# Shaping a minibinder against a Weeksellaceae helix-turn-helix protein

A methionine near the C-terminus of the target, a helix-turn-helix protein from Weeksellaceae, offered a flexible, oily side chain for a binder to pack around. It belonged to a hydrophobic surface flanked by aspartates and by a polar stretch of serine, glutamine and asparagine.

Target sequence: MKLLGDILRQYRIEKGISQKDLATQIEVDYSFLCKVEKNEKKISLDKLEKIAAFMEVNYDDLKICFYSEKILNIFSKESSSFTQKTLNKLMESYNV

Starting 83-residue minibinder: SDEAKKEYEEGIRELRELAREAREKGEEKKAIGIDLYILVYVVNLGLYEKMTPKEREENRENTEESLKNLRKAIKKAREALAQ

Computed backbone of the complex, before any changes:
């Protein structure tokens, strides 16, 4: 699983956008954005939406990564067995 | 060879394509439903990747069930879009 910072850095480089320009566009410190891309700082959904709009990338893909990391963190004190059984049980009750 | 990891990655890619297709057709409710599948299996992939080799063996049946559910989710998403 790629972390959110890795995905953001990959998209930014692919679009030819500098960290400085992106930081300016979304109104954050350059140092903060650098740490976000290193997965050392968390970014808000509001800023993530602005990133998606500016870089012309899929916001839903960024949101899914954002929430997947939060869900794994919620289970961080649980065993892998419990976490996996819980996710399997969740899918039993869900249908498209 | 990490067959489980590859299957998660390929299945997630397929679900992303189906969600995109649903939105192109204006079927937002179906797209949101597929996004929930994507979220669950991205979490499952992350969990699997964090497991030690010993944990992966201990959780083999749970992982196989997860992948079976992924295959069912892809099938259900395809069927929903074919209607």
């Amino acid at each position: 699983m790629k972390l959110l910072g890795d995905i953001l850095r990959q998209y930014r480089i692919e679009k030819g956008i500098s960290q400085k320009d992106l930081a300016t566009q979304i109104e954050v410190d350059y140092s903060f954005l650098c740490k976000v891309e290193k997965n050392e700082k968390k970014i808000s959904l509001d800023k993530l939406e602005k990133i998606a709009a500016f870089m012309e990338v899929n916001y839903d893909d960024l949101k899914i990564c954002f929430y997947s990391e939060k869900i794994l963190n919620i289970f961080s004190k649980e065993s892998s067995s419990f976490t996996q059984k819980t996710l399997n049980k969740l899918m039993e009750s869900y249908n498209v | 060879s990490d067959e489980a990891k590859k299957e998660y990655e390929e299945g997630i890619r397929e679900l992303r394509e189906l969600a995109r297709e649903a939105r192109e057709k204006g079927e937002e409710k179906k797209a949101i439903g597929i996004d929930l599948y994507i979220l669950v299996y991205v979490v499952n992939l992350g969990l699997y990747e964090k497991m030690t080799p010993k944990e992966r063996e201990e959780n083999r049946e749970n992982t196989e069930e997860s992948l079976k559910n992924l295959r069912k989710a892809i099938k259900k998403a395809r069927e929903a879009l074919a209607q």

Binder helix 2 lay across that methionine, Met91, and the target's Ile64, Ile71 and Leu87. Helix 1 faced the aspartates, and helix 3 followed the polar stretch. All structures and effects on binding described here were computed, so they are plausible guesses rather than measurements.

Each variant was built from and compared with the parent sequence, meaning the best design up to that point. Only mutations that brought a predicted gain were carried forward.

## Variant 1: Ile38 to Ser and Leu47 to Tyr

In binder helix 2, Ile38 had rested on target Ile64, and Leu47 on target Ser80, Thr83 and Gln84. Computed binding fell sharply with serine and tyrosine in their places.

No reliable complex emerged. Serine probably gave up hydrophobic contact and tyrosine may have crowded its neighbours, but their effects could not be separated.

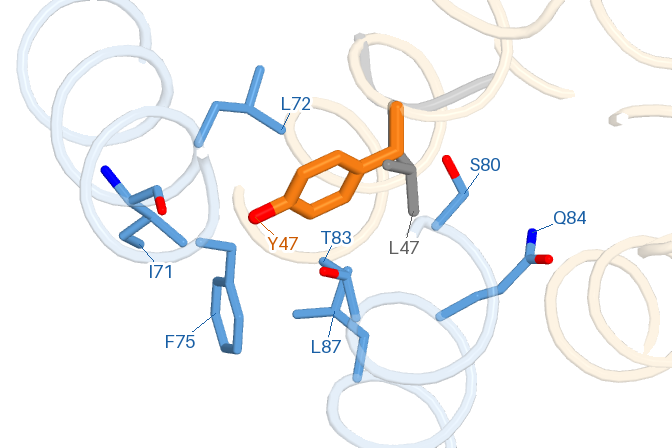
Leu47 to Tyr, overlaid on the parent's pose near target Ser80, Thr83 and Gln84, with the old side chain gray, the new one orange and target residues blue. These views use one predicted model apiece and draw its polar contacts as dashes; a bond that most other predictions lack is treated as absent in the text.

## Variant 2: Ile38 to Gly and Leu39 to Arg

Both original binder residues had touched target Ile64, with Leu39 also reaching Tyr67, Ser68 and Ile71. The pair of mutations brought a large predicted loss.

The binder could not be placed with confidence. Glycine removes packing and tends to loosen helices, while arginine is costly to bury against a mostly nonpolar surface, so either could have been responsible.

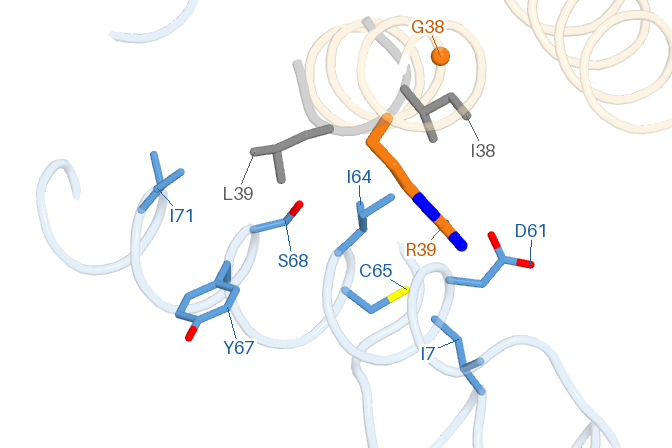
Leu39 to Arg and Ile38 to Gly, with target Ile64, Tyr67, Ser68 and Ile71.

## Variant 3: Gly33 to Ala and Leu47 to Asp

The backbone of binder Gly33 had hydrogen-bonded to target Tyr94, while Leu47 lay against target Ser80, Thr83 and Gln84. Computed binding went down steeply.

The arrangement of the complex was again uncertain. Burying a carboxylate in leucine's place was a plausible cause, though alanine's added methyl could not be excluded.

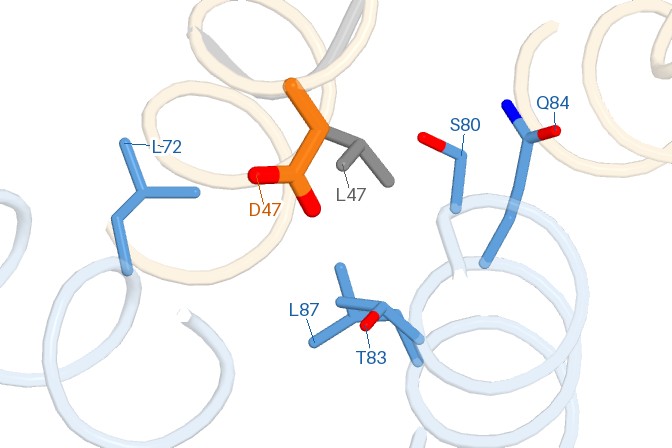
Leu47 to Asp, overlaid on the parent's pose beside target Ser80, Thr83 and Gln84.

## Variant 4: Asn62 to Leu

Asn62, in binder helix 3, had contacted target Gln84 and Lys85 and made a backbone hydrogen bond to Asn88. Leucine produced a predicted loss.

Leu62 met target Ser81 instead, and hydrogen bonds from binder Asn59 and Thr63 to target Ser81 and Gln84 disappeared. In this parent sequence, leucine seemed to unsettle the surrounding polar contacts.

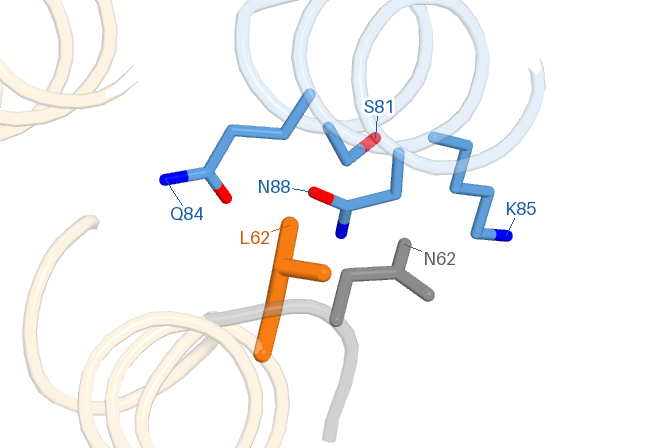
Asn62 to Leu, with target Ser81, Gln84, Lys85 and Asn88.

## Variant 5: Asn59 to Asp and Asn62 to Ile

Binder Asn59 had hydrogen-bonded to the backbone of target Ser81, a helical turn from where Asn62 met target Gln84, Lys85 and Asn88. Computed binding went down.

Ile62 kept those contacts and added target Ser81. Asp59 touched that serine without the hydrogen bond, perhaps because aspartate lacks asparagine's donor group. Binder Thr63 also lost its bond to target Gln84, which may have contributed.

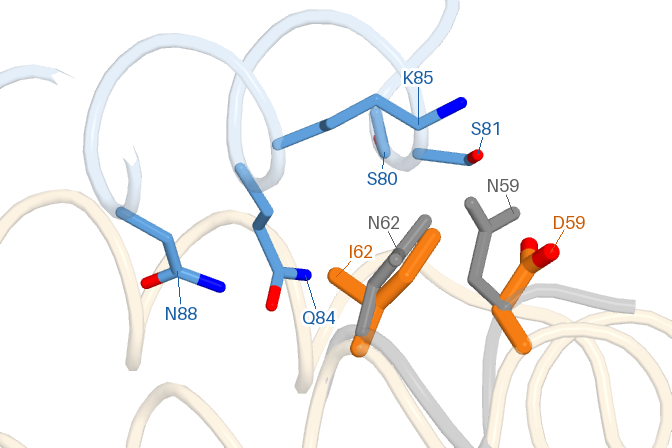
Asn62 to Ile and Asn59 to Asp, near target Ser81, Gln84 and Lys85.

## Variant 6: Leu36 to Ile and Tyr41 to Ile

On binder helix 2, Leu36 had leaned on target Tyr94, and Tyr41 on target Met91. The result was a predicted gain, and both isoleucines entered the parent sequence.

Each kept its predecessor's partner. Binder Asn69 now reached target Met91 and hydrogen-bonded to Glu92, although binder Gly33 and Val43 lost contacts with target Tyr94 and Leu72. A smaller residue at position 41 may have let helix 3 approach, but the paired change could not establish that.

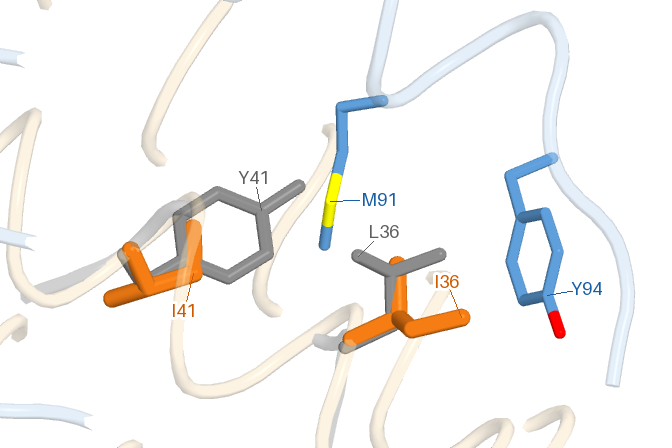
Leu36 to Ile and Tyr41 to Ile, with target Met91 and Tyr94.

## Variant 7: Arg16 to Lys and Arg23 to Met

From binder helix 1, Arg16 and Arg23 had formed salt bridges with target Asp61 and Asp60, respectively. Computed binding was essentially unchanged, and the parent sequence kept its arginines.

Lys16 only grazed target Asp61, and Met23 found no lasting partner. These bridges probably contributed little, as is common when water competes for charged groups.

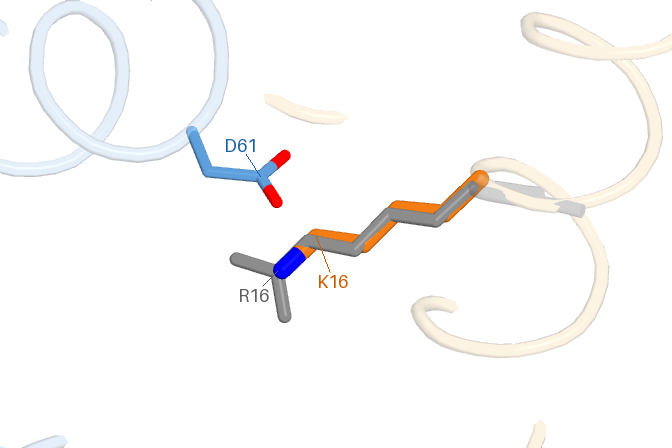
Arg16 to Lys, beside target Asp61.

## Variant 8: Ile41 to Tyr

Binder Ile41, which had packed against target Met91, reverted to tyrosine while Ile36 stayed. Computed binding dropped.

Tyr41 scarcely reached the methionine, and binder Asn69 lost its contacts with target Met91 and Glu92. This isolated a benefit of Ile41 and supported the idea that the bulkier ring held helix 3 away.

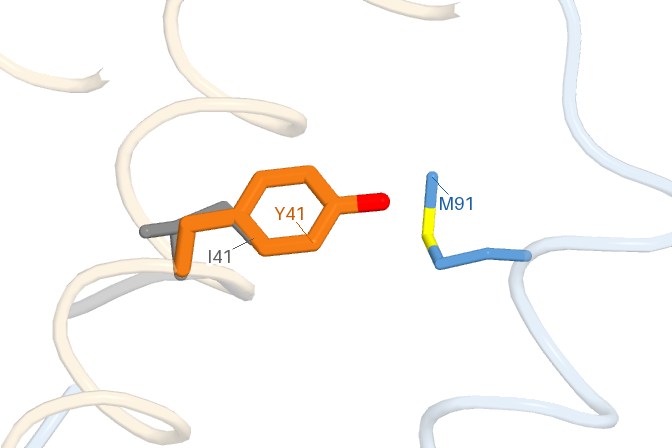
Ile41 to Tyr, beside target Met91.

## Variant 9: Ala73 to Asn

Ala73, in binder helix 3, had only brushed target Met91. Replacing it with asparagine led to a predicted loss.

Asn73 made similarly faint contact, while binder Ile41 parted from target Met91 and binder Asn69 lost its bond to target Glu92. The larger, polar side chain apparently disturbed its neighbours without adding anything.

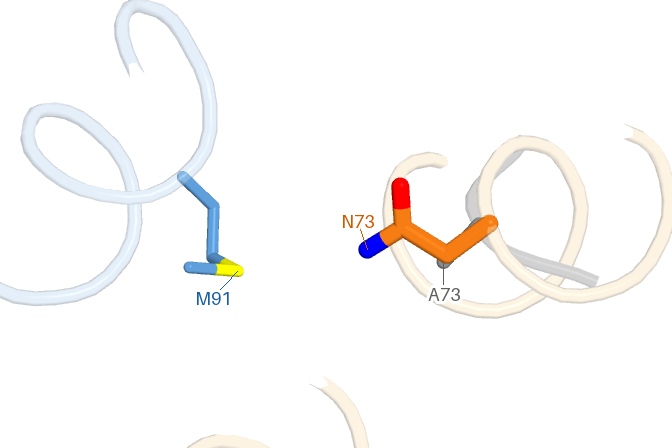
Ala73 to Asn, near target Met91.

## Variant 10: Leu47 to Lys and Glu49 to Asp

Binder Leu47 had nestled among target Leu72, Ser80, Thr83 and Gln84, while Glu49 touched target Met1 and hydrogen-bonded to its backbone. A large predicted loss followed.

There was no dependable structure to inspect. Lysine may have buried a charge, and aspartate may have been too short. Every replacement of Leu47 had fared badly, though always alongside another mutation.

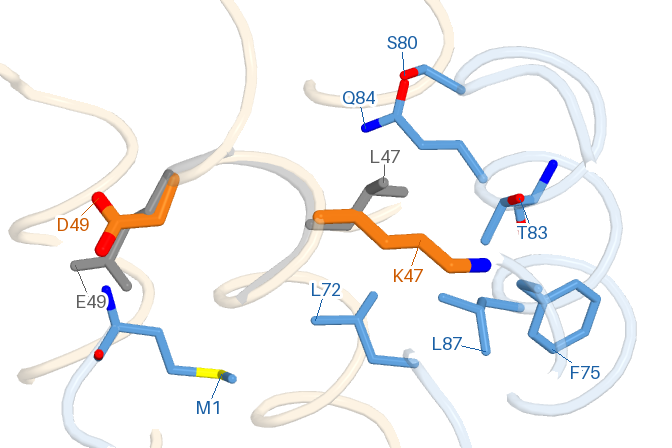
Leu47 to Lys and Glu49 to Asp, overlaid on the parent's pose near target Met1, Leu72, Thr83 and Gln84.

## Variant 11: Asn62 to Gln and Thr63 to Met

Binder Thr63 had hydrogen-bonded to target Gln84, which Asn62 also contacted along with target Lys85 and Asn88. With both replaced, computed binding fell far below the parent's.

Gln62 lay against target Ser81 and Gln84, but Met63 hardly touched the latter. Farther away, binder Tyr37 lost its packing with target Tyr94 and its bond to Val96. The longer side chains may have shifted the whole binder.

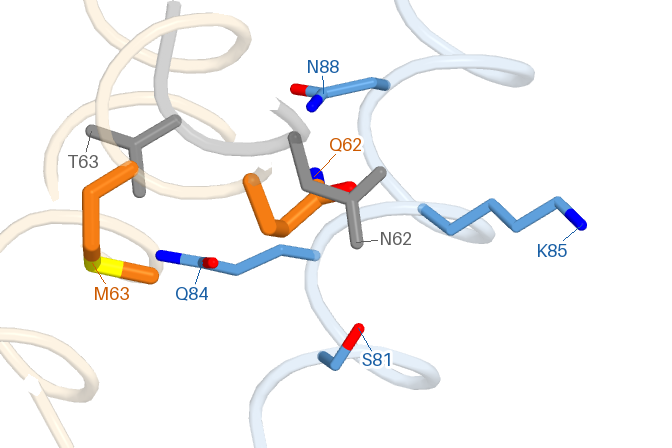
Asn62 to Gln and Thr63 to Met, with target Ser81, Gln84 and Asn88.

## Variant 12: Asn44 to Leu and Asn62 to Leu

Asn44, in binder helix 2, had sat against target Leu87, and Asn62 against target Gln84, Lys85 and Asn88. Computed binding went up, and both leucines joined the parent sequence.

Leu44 covered target Gln84 as well as Leu87, while Leu62 retained the old contacts and added target Ser81. Binder Glu55 and Asn59 gained hydrogen bonds to target Ser80.

Leucine probably suited the nonpolar Leu87 better than asparagine had. Since Leu62 alone had brought a predicted loss in an earlier parent, the benefit could have come from Leu44 or from Leu62 in its new surroundings, where binder Thr63 kept its hydrogen bond.

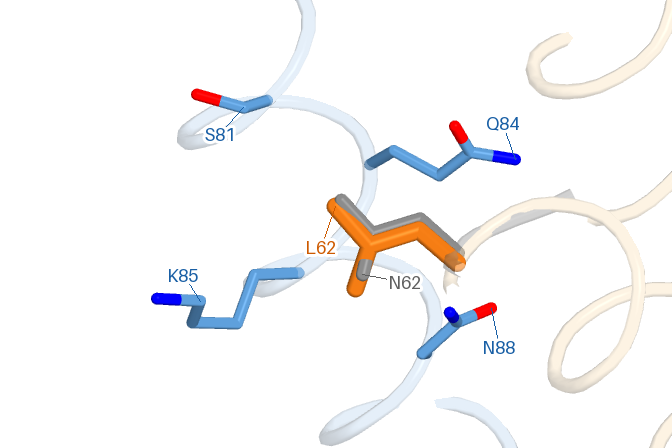
Asn62 to Leu, among target Ser81, Gln84, Lys85 and Asn88.

## Variant 13: Tyr8 to Glu and Glu55 to Lys

Tyr8, in binder helix 1, had skimmed target Gln84, and Glu55, in helix 3, had hydrogen-bonded to target Ser80. Together the mutations lowered computed binding.

Glu8 had no consistent target contact, and Lys55 only a marginal one with the serine. Lysine cannot accept a hydrogen bond as glutamate can, which may have mattered, as may the removal of the tyrosine ring.

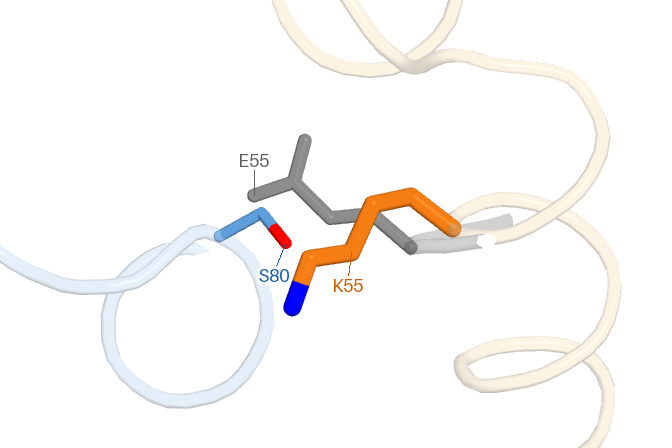
Glu55 to Lys, beside target Ser80.

## Variant 14: Met51 to Phe and Ala77 to Asn

Met51, in a binder loop, had rested on target Ser80, whereas Ala77, in helix 3, had no regular target partner. This variant showed a predicted loss.

Phe51 stayed on the serine, and Asn77 just reached target Val96. Binder Tyr37 and Val40 lost packing with target Tyr94 and Leu87, but other contacts formed, leaving no clear explanation.

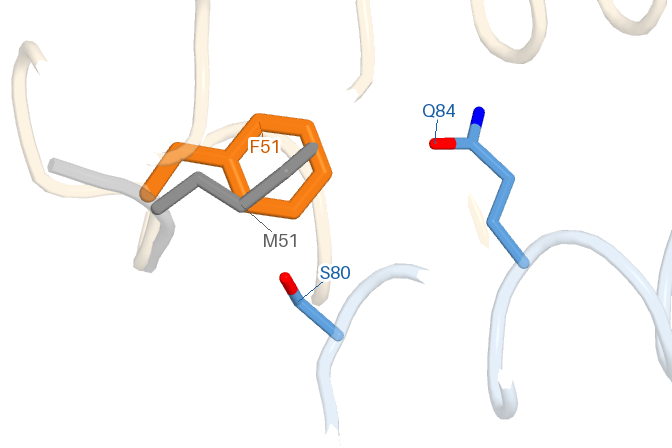
Met51 to Phe, with target Ser80 and Gln84.

## Variant 15: Gly46 to Leu

Gly46, late in binder helix 2, had made only glancing contact with target Met1 and Leu72. Leucine gave a predicted gain and was carried into the parent sequence.

Leu46 packed against target Ser68 and Glu69, although binder Glu49 lost its hydrogen bond to target Met1. The new side chain probably filled unused space and may also have steadied the helix.

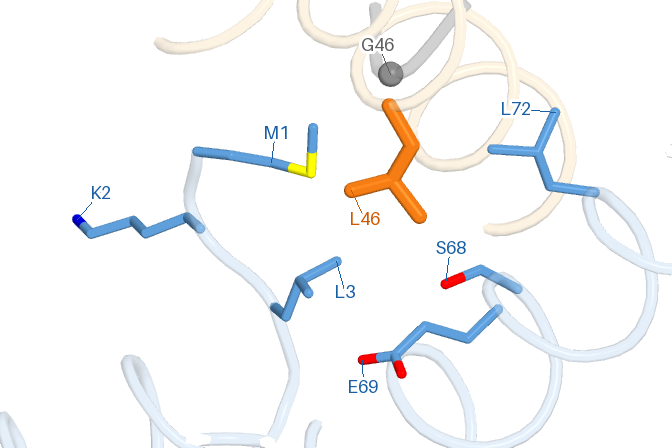
Gly46 to Leu, with target Met1, Ser68, Glu69 and Leu72.

## Variant 16: Ile34 to Lys and Leu62 to Phe

Ile34, in binder helix 2, had lightly touched target Val96, while Leu62 contacted target Ser81, Gln84, Lys85 and Asn88. Computed binding dropped sharply.

Lys34 settled against the valine, and Phe62 kept leucine's partners. Elsewhere, binder Arg23, Tyr37 and Glu55 lost polar bonds to target Asp60, Val96 and Ser80, respectively. That suggested a shifted fit without showing which mutation caused it.

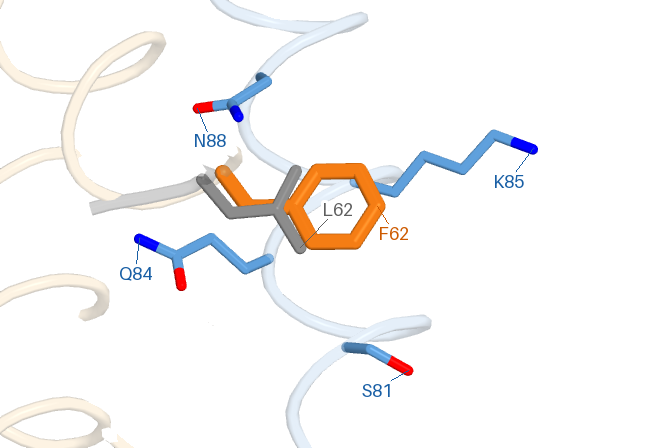
Leu62 to Phe, near target Ser81, Gln84, Lys85 and Asn88.

## Variant 17: Leu62 to Phe

Here only binder Leu62 changed, at its position beside target Ser81, Gln84, Lys85 and Asn88. The predicted loss was again large, so phenylalanine was enough to cause one without Lys34.

Phe62 held the same partners, but binder Glu55 and Asn59 lost their bonds to target Ser80. The rigid ring may have wedged the start of helix 3 away from the target.

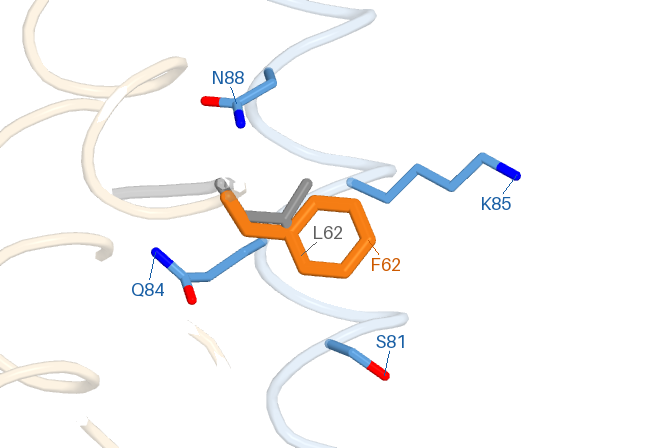
Leu62 to Phe, with target Ser81, Gln84, Lys85 and Asn88.

## Variant 18: Leu46 to Ile

Binder Leu46 had lain against target Ser68 and Glu69. With its isomer in place, computed binding went down.

Ile46 met target Met1 and Leu72 instead, and binder Val42, Leu47 and Glu55 lost contacts with target Ser68, Leu72 and Ser80, respectively. Branching closer to the backbone probably made isoleucine a poorer fit despite its equal size.

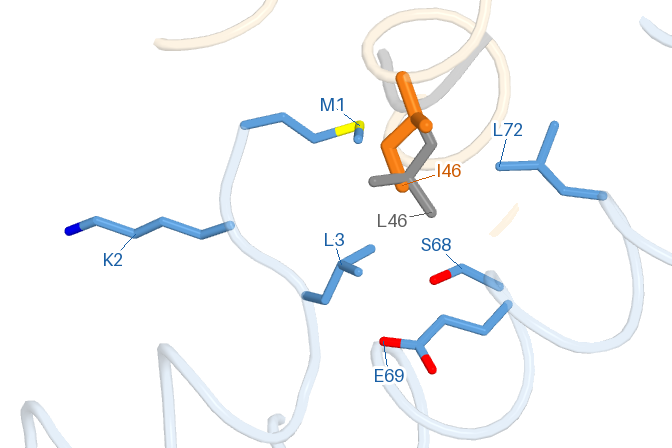
Leu46 to Ile, with target Met1, Ser68, Glu69 and Leu72.

## The resulting design

The best design overall was variant 15: SDEAKKEYEEGIRELRELAREAREKGEEKKAIGIDIYILVIVVLLLLYEKMTPKEREENRELTEESLKNLRKAIKKAREALAQ

It combined Leu36 to Ile, Tyr41 to Ile, Asn44 to Leu, Gly46 to Leu and Asn62 to Leu. Together they gave a large predicted gain over the start, with a confidently modelled interface.

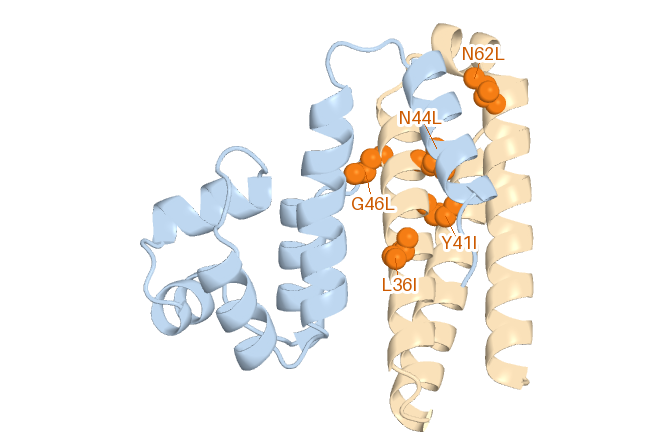
The final complex, with the target pale blue, the binder pale orange and side chains that differ from the start as orange spheres.

## What this target wants from a binder

The predictions favored a hydrophobic helix 2 as the core of the interface. Binder Ile38, Leu39, Val43 and Leu47 covered the surface around target Ile64, Ile71 and Leu72, while Tyr37, Val40 and Ile41 surrounded target Met91. Shape mattered, since single mutations favored isoleucine over tyrosine at position 41, and leucine over glycine or isoleucine at 46. Leucines at 44 and 62 were favored as a pair.

Along helix 3, the predictions favored keeping polar side chains that could hydrogen-bond, notably binder Glu55 and Asn59 with target Ser80, and binder Thr63 with target Gln84. The salt bridges from helix 1 appeared dispensable.

They disfavored phenylalanine at binder position 62 and asparagine at 73. On the evidence of paired mutations, they also argued against shrinking Ile38, placing a charge at 39 or 47, or enlarging Leu47 to tyrosine.